Biochemist: The target is a bacterial CENP-V/GFA domain-containing protein.

Target sequence: MLTQHNKQGNCLCGATRISVKTMSVNFGACHCDMCLKWAGGPLLAVDCGSDVSFEGTENITAFSSSDWAERGFCNKCGSHLFYRLKENNQYFANSNLKCNRC

Starting nanobody, numbered sequentially along the chain: QVQLVESGGGSVQAGGSLRLSCAASGYTDSIRAMGWFRQAPGKEREGVAALNTGDGSTYYADSVKGRFTVSLDNAKNTVYLQMNSLKPEDTALYYCAASHFGYPKLLLHGFVNYWGQGTQVTVSA

Predicted starting complex, target first:
Amino acid sequence: MLTQHNKQGNCLCGATRISVKTMSVNFGACHCDMCLKWAGGPLLAVDCGSDVSFEGTENITAFSSSDWAERGFCNKCGSHLFYRLKENNQYFANSNLKCNRC
Amino acid sequence: QVQLVESGGGSVQAGGSLRLSCAASGYTDSIRAMGWFRQAPGKEREGVAALNTGDGSTYYADSVKGRFTVSLDNAKNTVYLQMNSLKPEDTALYYCAASHFGYPKLLLHGFVNYWGQGTQVTVSA
């Protein structure tokens, strides 16, 4: 299994940050109606596991989009931060996670 | 690149059985879940059954639970759908699907990286 370690990303405005200990190299894609509405296109995400931390949590809104999924975003700028599978507490992060210190 | 090729479709009378096969080739080490969708004429494509290729855990749509069984032959990179007690409403084009995410439930909710071309199943009354 190909993984990367110690990655982080921030929202467009900088008010929120997500940090992940591990993430998959391969991304998933979802074209379902909920993902299309939420993302404005296919939801592209990487599997980040459960070892995920956040900064600026007062600026993060988590929306329960279904019985199985929660979707997190910056409530200042709207940037999407995560999709969470509730039963496993499994996070899937959108877009450009980068190594904090490479 | 992953390629998925389905086989085993056909016509059967209600109450009968069919077994579908889906062979995966190419970069198959990247696949963590595999499963089946179906699309009846004039309807949206819906998830049927899926499994995690690592631990074998499964997830089924309520409409097929107890009648359909998904299984995997890791040596052949082939997933199967055993369909028993078939009903006319099971008539559809059945698609093999694969995901890099090892979550059968997410696969059936639309997290699909690769699709097969489909195999037709027709169940007559």

Structural biologist: All the structures and changes in binding discussed here are computed, and none is measured.

Biochemist: The first trial is F101W, in the binder's CDR3. What happens?

Structural biologist: The variant is a far poorer predicted binder. The binder's Phe101 lies against the target's Phe27, Gly28, Ala45, Val46, Asp47 and Phe92. With tryptophan, no reliable complex emerges, perhaps because the larger ring does not fit that patch.

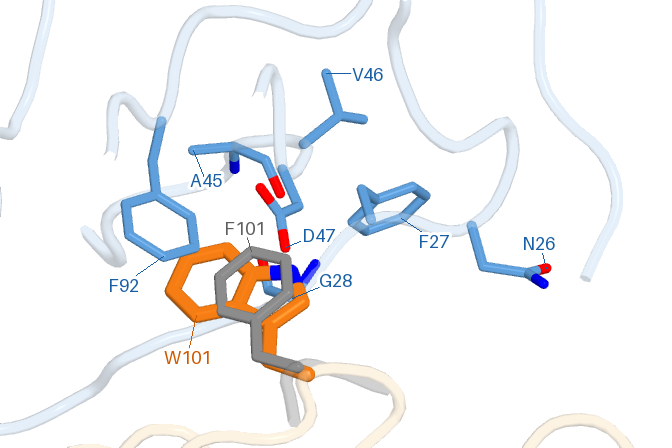
F101W is shown near the target's Phe27, Ala45 and Phe92, with the old side chain gray, the new one orange and target residues blue. Here and below, any dashes link polar atoms that lie close in one sampled model; the description keeps to bonds found in a majority of the models.

Biochemist: What about Y103E, in the same loop?

Structural biologist: The predicted effect is strongly negative. The binder's Tyr103 hydrogen-bonds to the target's Asp47 and Gln90 and rests on Phe92. Glutamate leaves the binding position uncertain; it removes the ring and would probably put like charge beside Asp47.

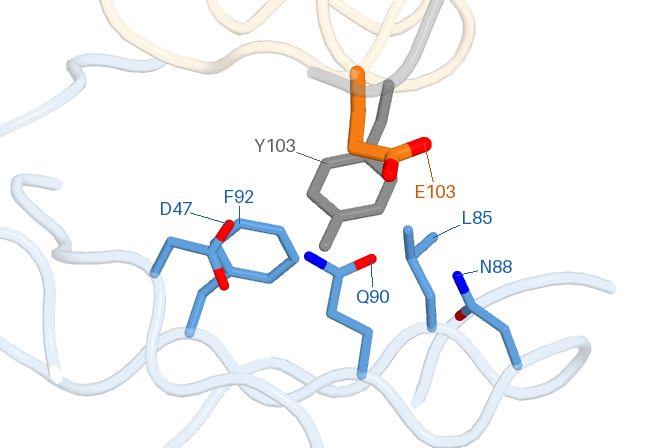
Y103E is shown with the target's Asp47, Gln90 and Phe92.

Biochemist: Next come H100L, K105E, H109S and G110A together.

Structural biologist: That is expected to be a much weaker binder, with no dependable placement. In the current lead, His100 contacts the target's Asn26, Lys105 and His109 meet its Trp68, and Gly110 grazes Ala29 to His31. Lys105 also forms a salt bridge with the target's Glu87, so reversing its charge could be costly, but no replacement is isolated.

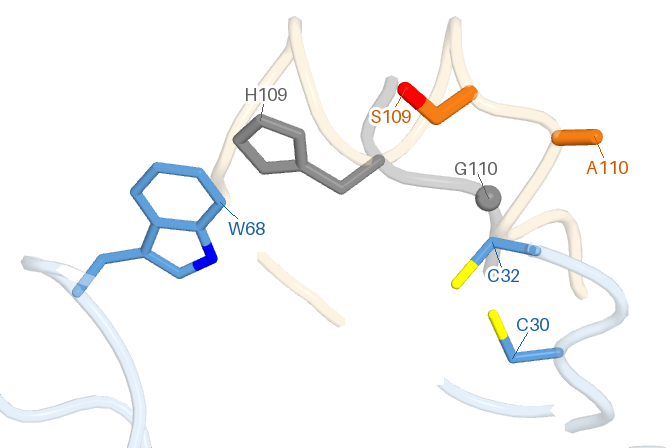
G110A and H109S are shown with the target's Cys30, Cys32 and Trp68.

Biochemist: And H100L and G110A with Y103F and F111P?

Structural biologist: The set is predicted to be very harmful, and the complex is poorly defined. Phenylalanine at 103 lacks the hydrogen-bonding hydroxyl. Proline at 111 constrains the backbone and removes a ring that sits against the target's Ala29, Cys30, Leu43 and Tyr83. Either could matter, as could the other replacements.

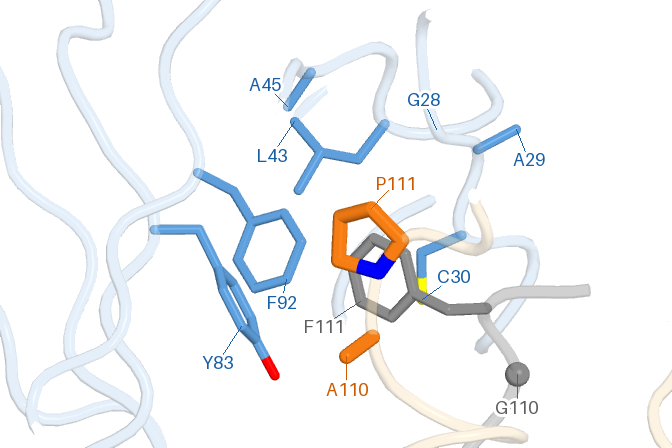
F111P and G110A are shown with the target's Ala29, Cys30, Leu43 and Tyr83.

Biochemist: How does H109I do alone?

Structural biologist: It is a poorer predicted binder. Isoleucine contacts the target's Trp68 just as histidine does, so the contacts do not explain the decline. A flat ring may suit the tryptophan better than a branched chain.

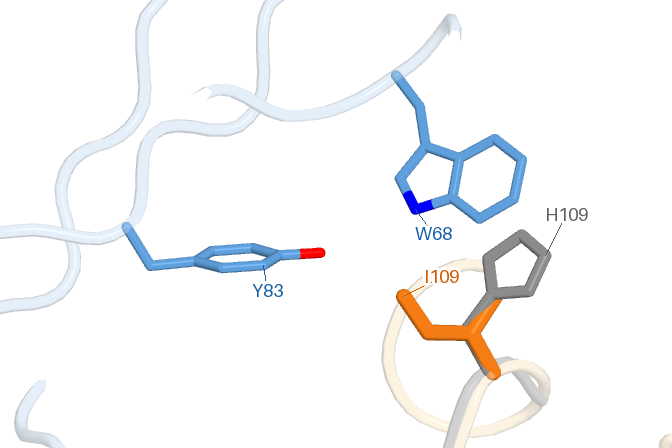
H109I is shown with the target's Trp68 and Tyr83.

Biochemist: Suppose S30R, in CDR1, is paired with F101Y.

Structural biologist: The predicted effect is sharply negative, and the nanobody finds no convincing position. Its Ser30 only brushes the target's Asn26, and arginine adds bulk and charge there. Tyrosine enlarges residue 101, as tryptophan does, so crowding is plausible, though the pair cannot be separated.

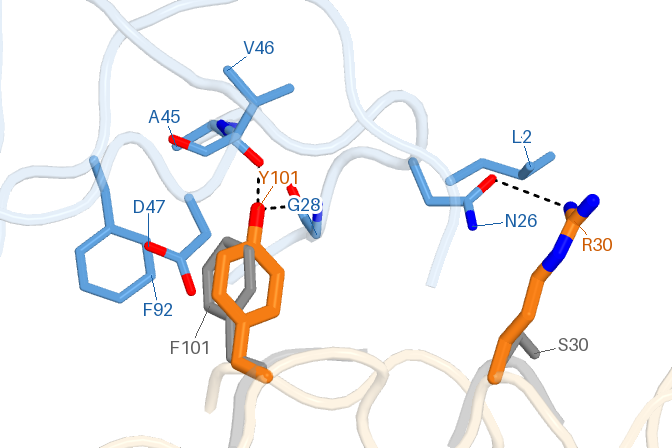
F101Y and S30R are shown with the target's Asn26, Ala45, Asp47 and Phe92.

Biochemist: What comes of G110Y with F111R?

Structural biologist: Expect a much weaker binder, whose arrangement on the target is unresolved. A large ring replaces the binder's glycine close to the target's Cys30, while a charged chain replaces the phenylalanine beside its Leu43 and Tyr83. Crowding and burial of charge are both possible causes.

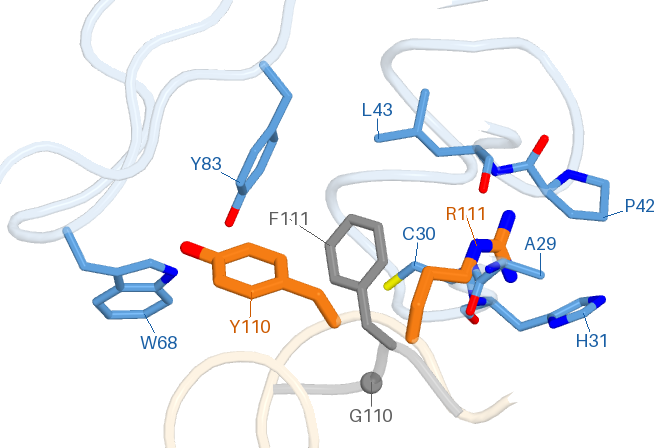
F111R and G110Y, laid onto the earlier design's pose, are shown with the target's Cys30, Leu43 and Tyr83.

Biochemist: The next trial combines R32M in CDR1 with Y103H, V112W and N113M in CDR3.

Structural biologist: This is a better predicted binder and becomes the current lead. His103 exchanges the tyrosine's partners for contact with the target's Leu85 and a hydrogen bond to Glu87. Trp112 keeps the backbone hydrogen bond to the target's Ala29. Met113 lies against its Gly28, where asparagine bonded to the Phe27 backbone. Met32 gives up the arginine's contact with the target's Met1 and has no steady partner.

Biochemist: Does anything else move?

Structural biologist: The whole nanobody shifts. Its framework Glu44 leaves the like-charged target Asp33 and meets Leu36, while its Arg45 reaches the target's His31 and its His109 reaches Cys32. The binder's His100 leaves Asn26, and Phe101 leaves Gly28. Relief of charge repulsion may contribute, but no single replacement can take the credit.

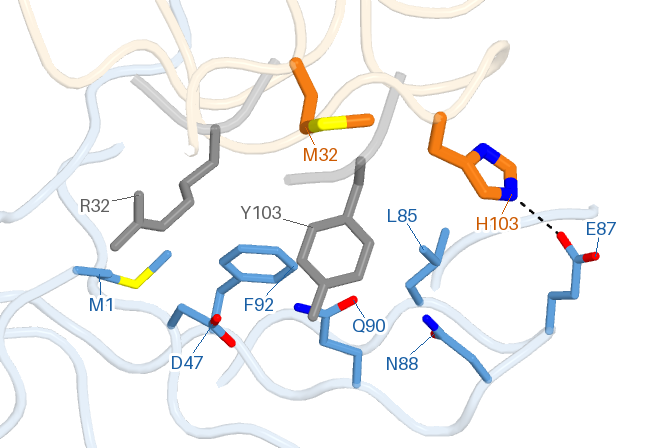
Y103H and R32M are shown with the target's Met1, Asp47, Leu85 and Glu87.

Biochemist: From that design, what do K105Y, H109N, F111G and Y114H do?

Structural biologist: Together they are predicted to be very harmful, leaving no trustworthy complex. The binder's Phe111 now nestles among the target's Gly28, Cys30, Leu43, Ala45, Tyr83 and Phe92, and glycine would leave that space empty. The other replacements alter residues meeting the target's Trp68, Cys32 and, lightly, Asn26, so the cause may be shared.

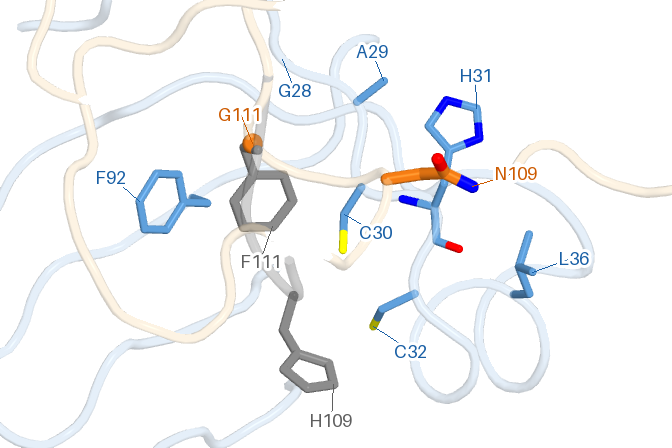
F111G and H109N, laid onto the earlier design's pose, are shown with the target's Gly28, Cys30, Cys32 and Phe92.

Biochemist: Consider S30E, L106P, L108Y and F111L.

Structural biologist: The result is a far poorer predicted binder that cannot be placed with confidence. The binder's Ser30 and Leu108 only skim the target's Met1 and Cys32, respectively. Proline at 106 replaces a leucine resting on the target's Tyr83 and may distort the loop, while leucine at 111 loses the aromatic face. Their individual effects are unknown.

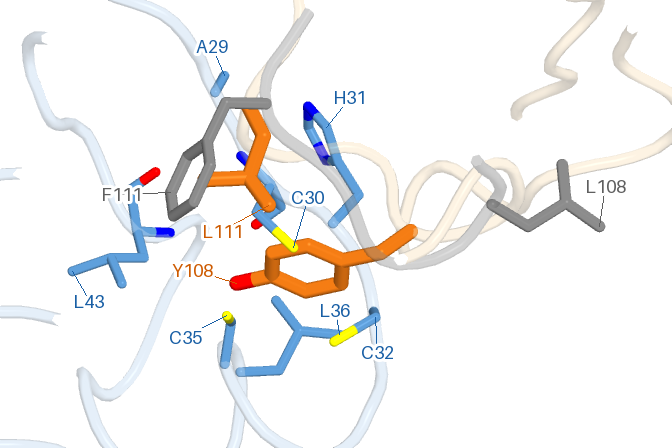
F111L and L108Y, laid onto the earlier design's pose, are shown with the target's Cys30, Cys32 and Leu43.

Biochemist: What about F111M by itself?

Structural biologist: Its predicted effect is strongly negative. This replacement alone is enough to lose a well-defined complex. Methionine is hydrophobic too, so the target's patch around Leu43, Tyr83 and Phe92 seems to need the shape of a flat, rigid ring.

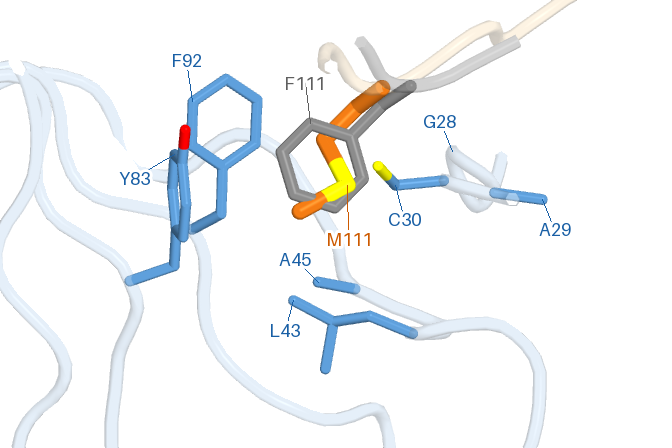
F111M is shown with the target's Cys30, Leu43, Tyr83 and Phe92.

Biochemist: And H100Q?

Structural biologist: It is predicted to be harmless, with no clear gain, so the current lead keeps His100. Both side chains touch the target's Met1, which suggests that a neutral polar chain can stand in for the ring.

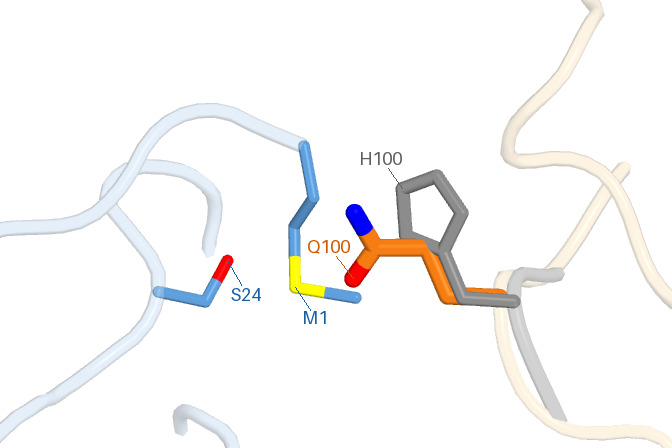
H100Q is shown with the target's Met1 and Ser24.

Biochemist: How does H103Y fare with G110S?

Structural biologist: The pair is expected to bind much more weakly, and its position becomes uncertain. Restoring tyrosine removes the histidine that meets the target's Leu85 and Glu87. Serine adds a side chain close to its Ala29 and Cys30, where the loop may need glycine's small size or flexibility. Either could be responsible.

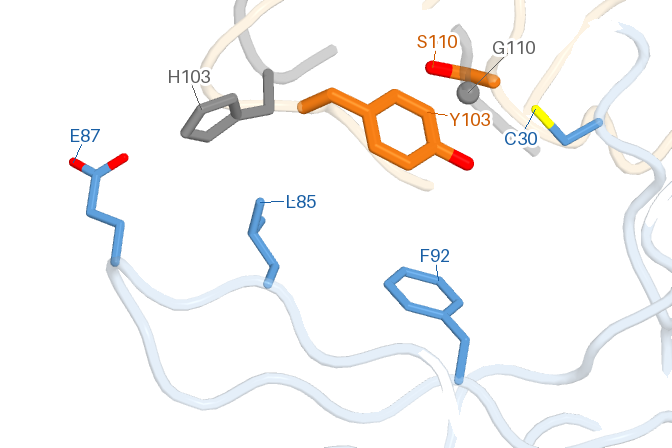
H103Y and G110S, laid onto the earlier design's pose, are shown with the target's Cys30, Leu85 and Glu87.

Biochemist: Now take K105G, H109S, F111P and W112A.

Structural biologist: That gives a much poorer predicted binder with no settled placement. Side chains meeting the target's Trp68 and Cys32 shrink, and the ring at 111 goes. Alanine at 112 could in principle keep the backbone bond to the target's Ala29, but the neighboring proline might disturb it.

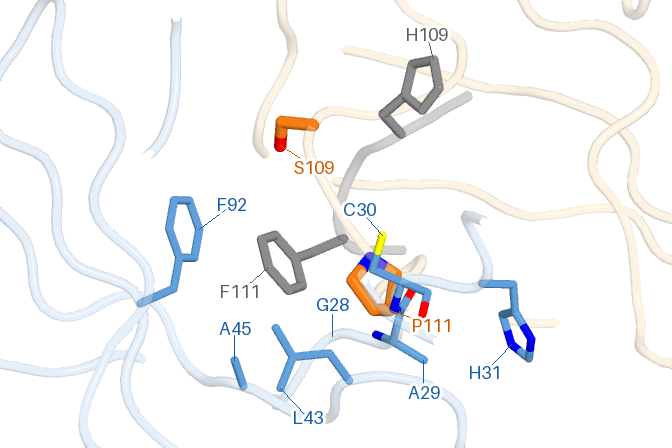
F111P and H109S, laid onto the earlier design's pose, are shown with the target's Ala29, Cys30, Leu43 and Phe92.

Biochemist: What follows from K105I, L106F, F111I and Y114G?

Structural biologist: They are predicted to be very harmful, and again no credible complex appears. Residues facing the target's Trp68, Tyr83 and Asn26 change along with the binder's Phe111. A ring at 106 evidently does not rescue this set, and isoleucine may fit position 111 as poorly as methionine.

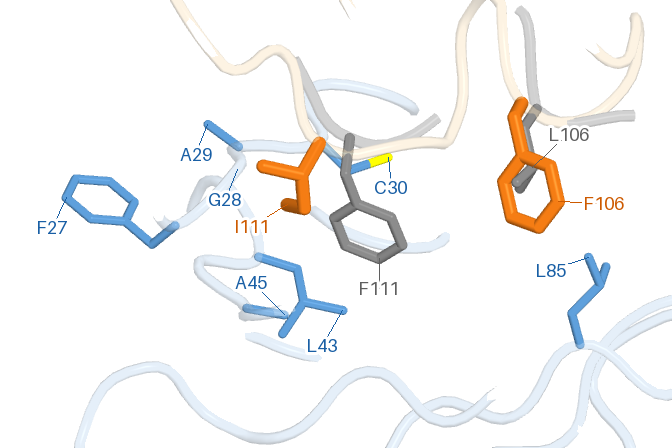
F111I and L106F, laid onto the earlier design's pose, are shown with the target's Cys30, Leu43, Ala45 and Leu85.

Biochemist: What does F101T do?

Structural biologist: The predicted effect is positive, and this becomes the current lead. Phenylalanine lies against the target's Asp47 and Phe92, whereas threonine only grazes them and Gln90. Meanwhile the binder's Leu106 gains contact with Phe92, and its Ser30 settles against the target's Met1, hydrogen-bonding to the backbone. Less bulk at 101 may let other residues seat better, which also fits the results with larger rings.

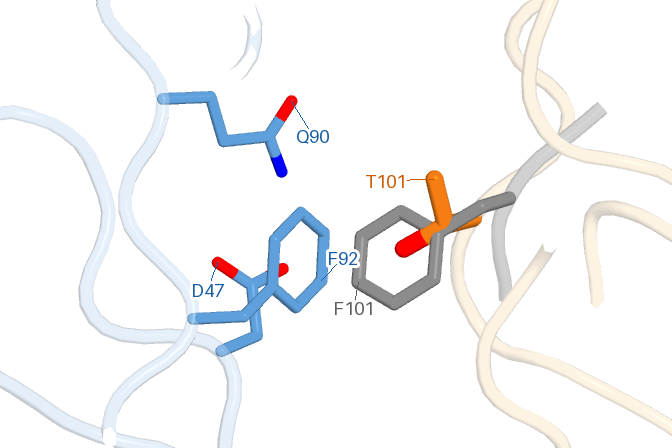
F101T is shown with the target's Asp47, Gln90 and Phe92.

Biochemist: Then T101A with Y114F?

Structural biologist: This is expected to be a stronger binder, and it takes over as the current lead. Alanine just brushes the target's Phe92. The binder's Tyr114 has by now acquired a hydrogen bond to the target's Asn26; phenylalanine loses that bond but keeps the contact. The binder's Met113 also reaches the target's Phe27. Closer seating may outweigh the lost bond, though neither replacement is isolated.

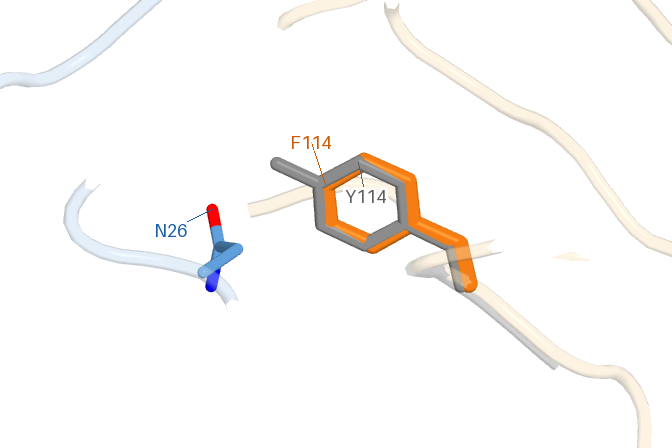
Y114F is shown with the target's Asn26.

Biochemist: How about L108Y on its own?

Structural biologist: It is a far poorer predicted binder. Leucine hardly reaches the target's Cys32, and tyrosine adds only a glancing contact with Cys30. The binder's His109 gains the target's Trp68, but its Leu106 comes away from Tyr83, Leu85 and Phe92. The ring seems to rearrange the loop at the expense of that hydrophobic packing.

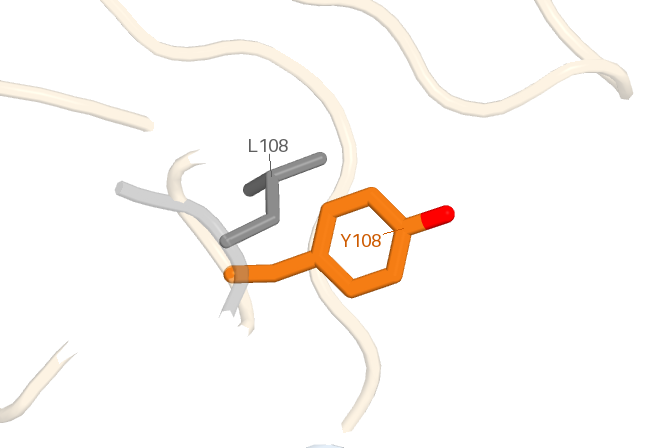
L108Y is shown, with no target residue close enough to be drawn.

Biochemist: And H100D with L108F?

Structural biologist: The predicted effect is negative, so both are dropped. Aspartate still touches the target's Met1, and phenylalanine skims its Cys30 and Cys32. The binder's Ala101, His109 and Phe111 gain contact with Phe92, Trp68 and Ala29, respectively, but its Ser30 leaves Met1 and its Leu106 leaves Tyr83 and Phe92. The resemblance to L108Y points toward the ring, without excluding the aspartate.

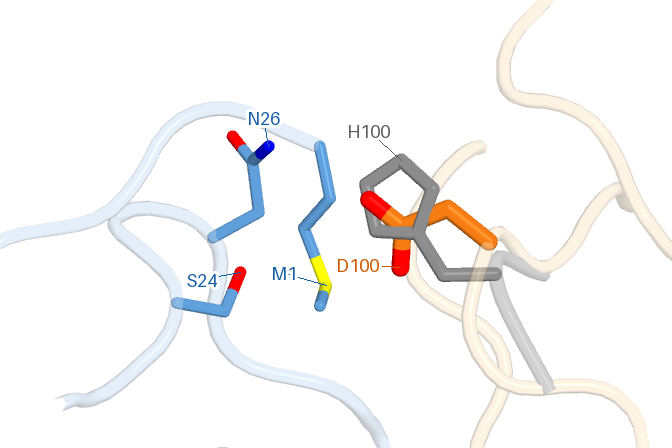
H100D is shown with the target's Met1, Ser24 and Asn26.

Biochemist: Which design is best overall?

Structural biologist: The one carrying R32M, F101A, Y103H, V112W, N113M and Y114F. It is a far better predicted binder than the start, with a confidently modelled interface.

Final sequence: QVQLVESGGGSVQAGGSLRLSCAASGYTDSIMAMGWFRQAPGKEREGVAALNTGDGSTYYADSVKGRFTVSLDNAKNTVYLQMNSLKPEDTALYYCAASHAGHPKLLLHGFWMFWGQGTQVTVSA

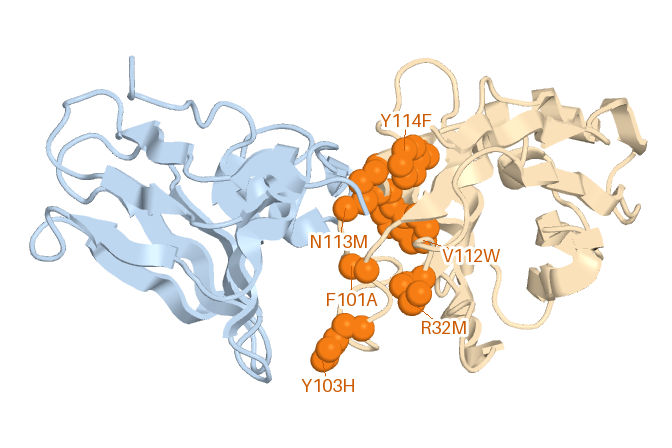
The whole final complex is shown with the target pale blue, the binder pale orange and the side chains that differ from the start as orange spheres.

Biochemist: So what does this target want from a binder?

Structural biologist: The predictions favor a CDR3 anchored by Phe111 among the target's Leu43, Ala45, Tyr83 and Phe92, with hydrophobic Leu106 against Tyr83, Leu85 and Phe92. Residue 112 supplies a backbone hydrogen bond to the target's Ala29, and nonpolar Met113 and Phe114 cover the stretch from Asn26 to Gly28. The binder's His103 offers a hydrogen bond to Glu87, its Lys105 meets Trp68, and its His109 meets Cys32. Position 101 does best small, and 100 accepts histidine or glutamine.

The predictions argue against replacing Phe111, enlarging 101 or putting an aromatic ring at 108. In the starting pose, they also disfavor glutamate at 103 and isoleucine at 109. Keeping Gly110 looks prudent, although it only ever changes alongside other residues.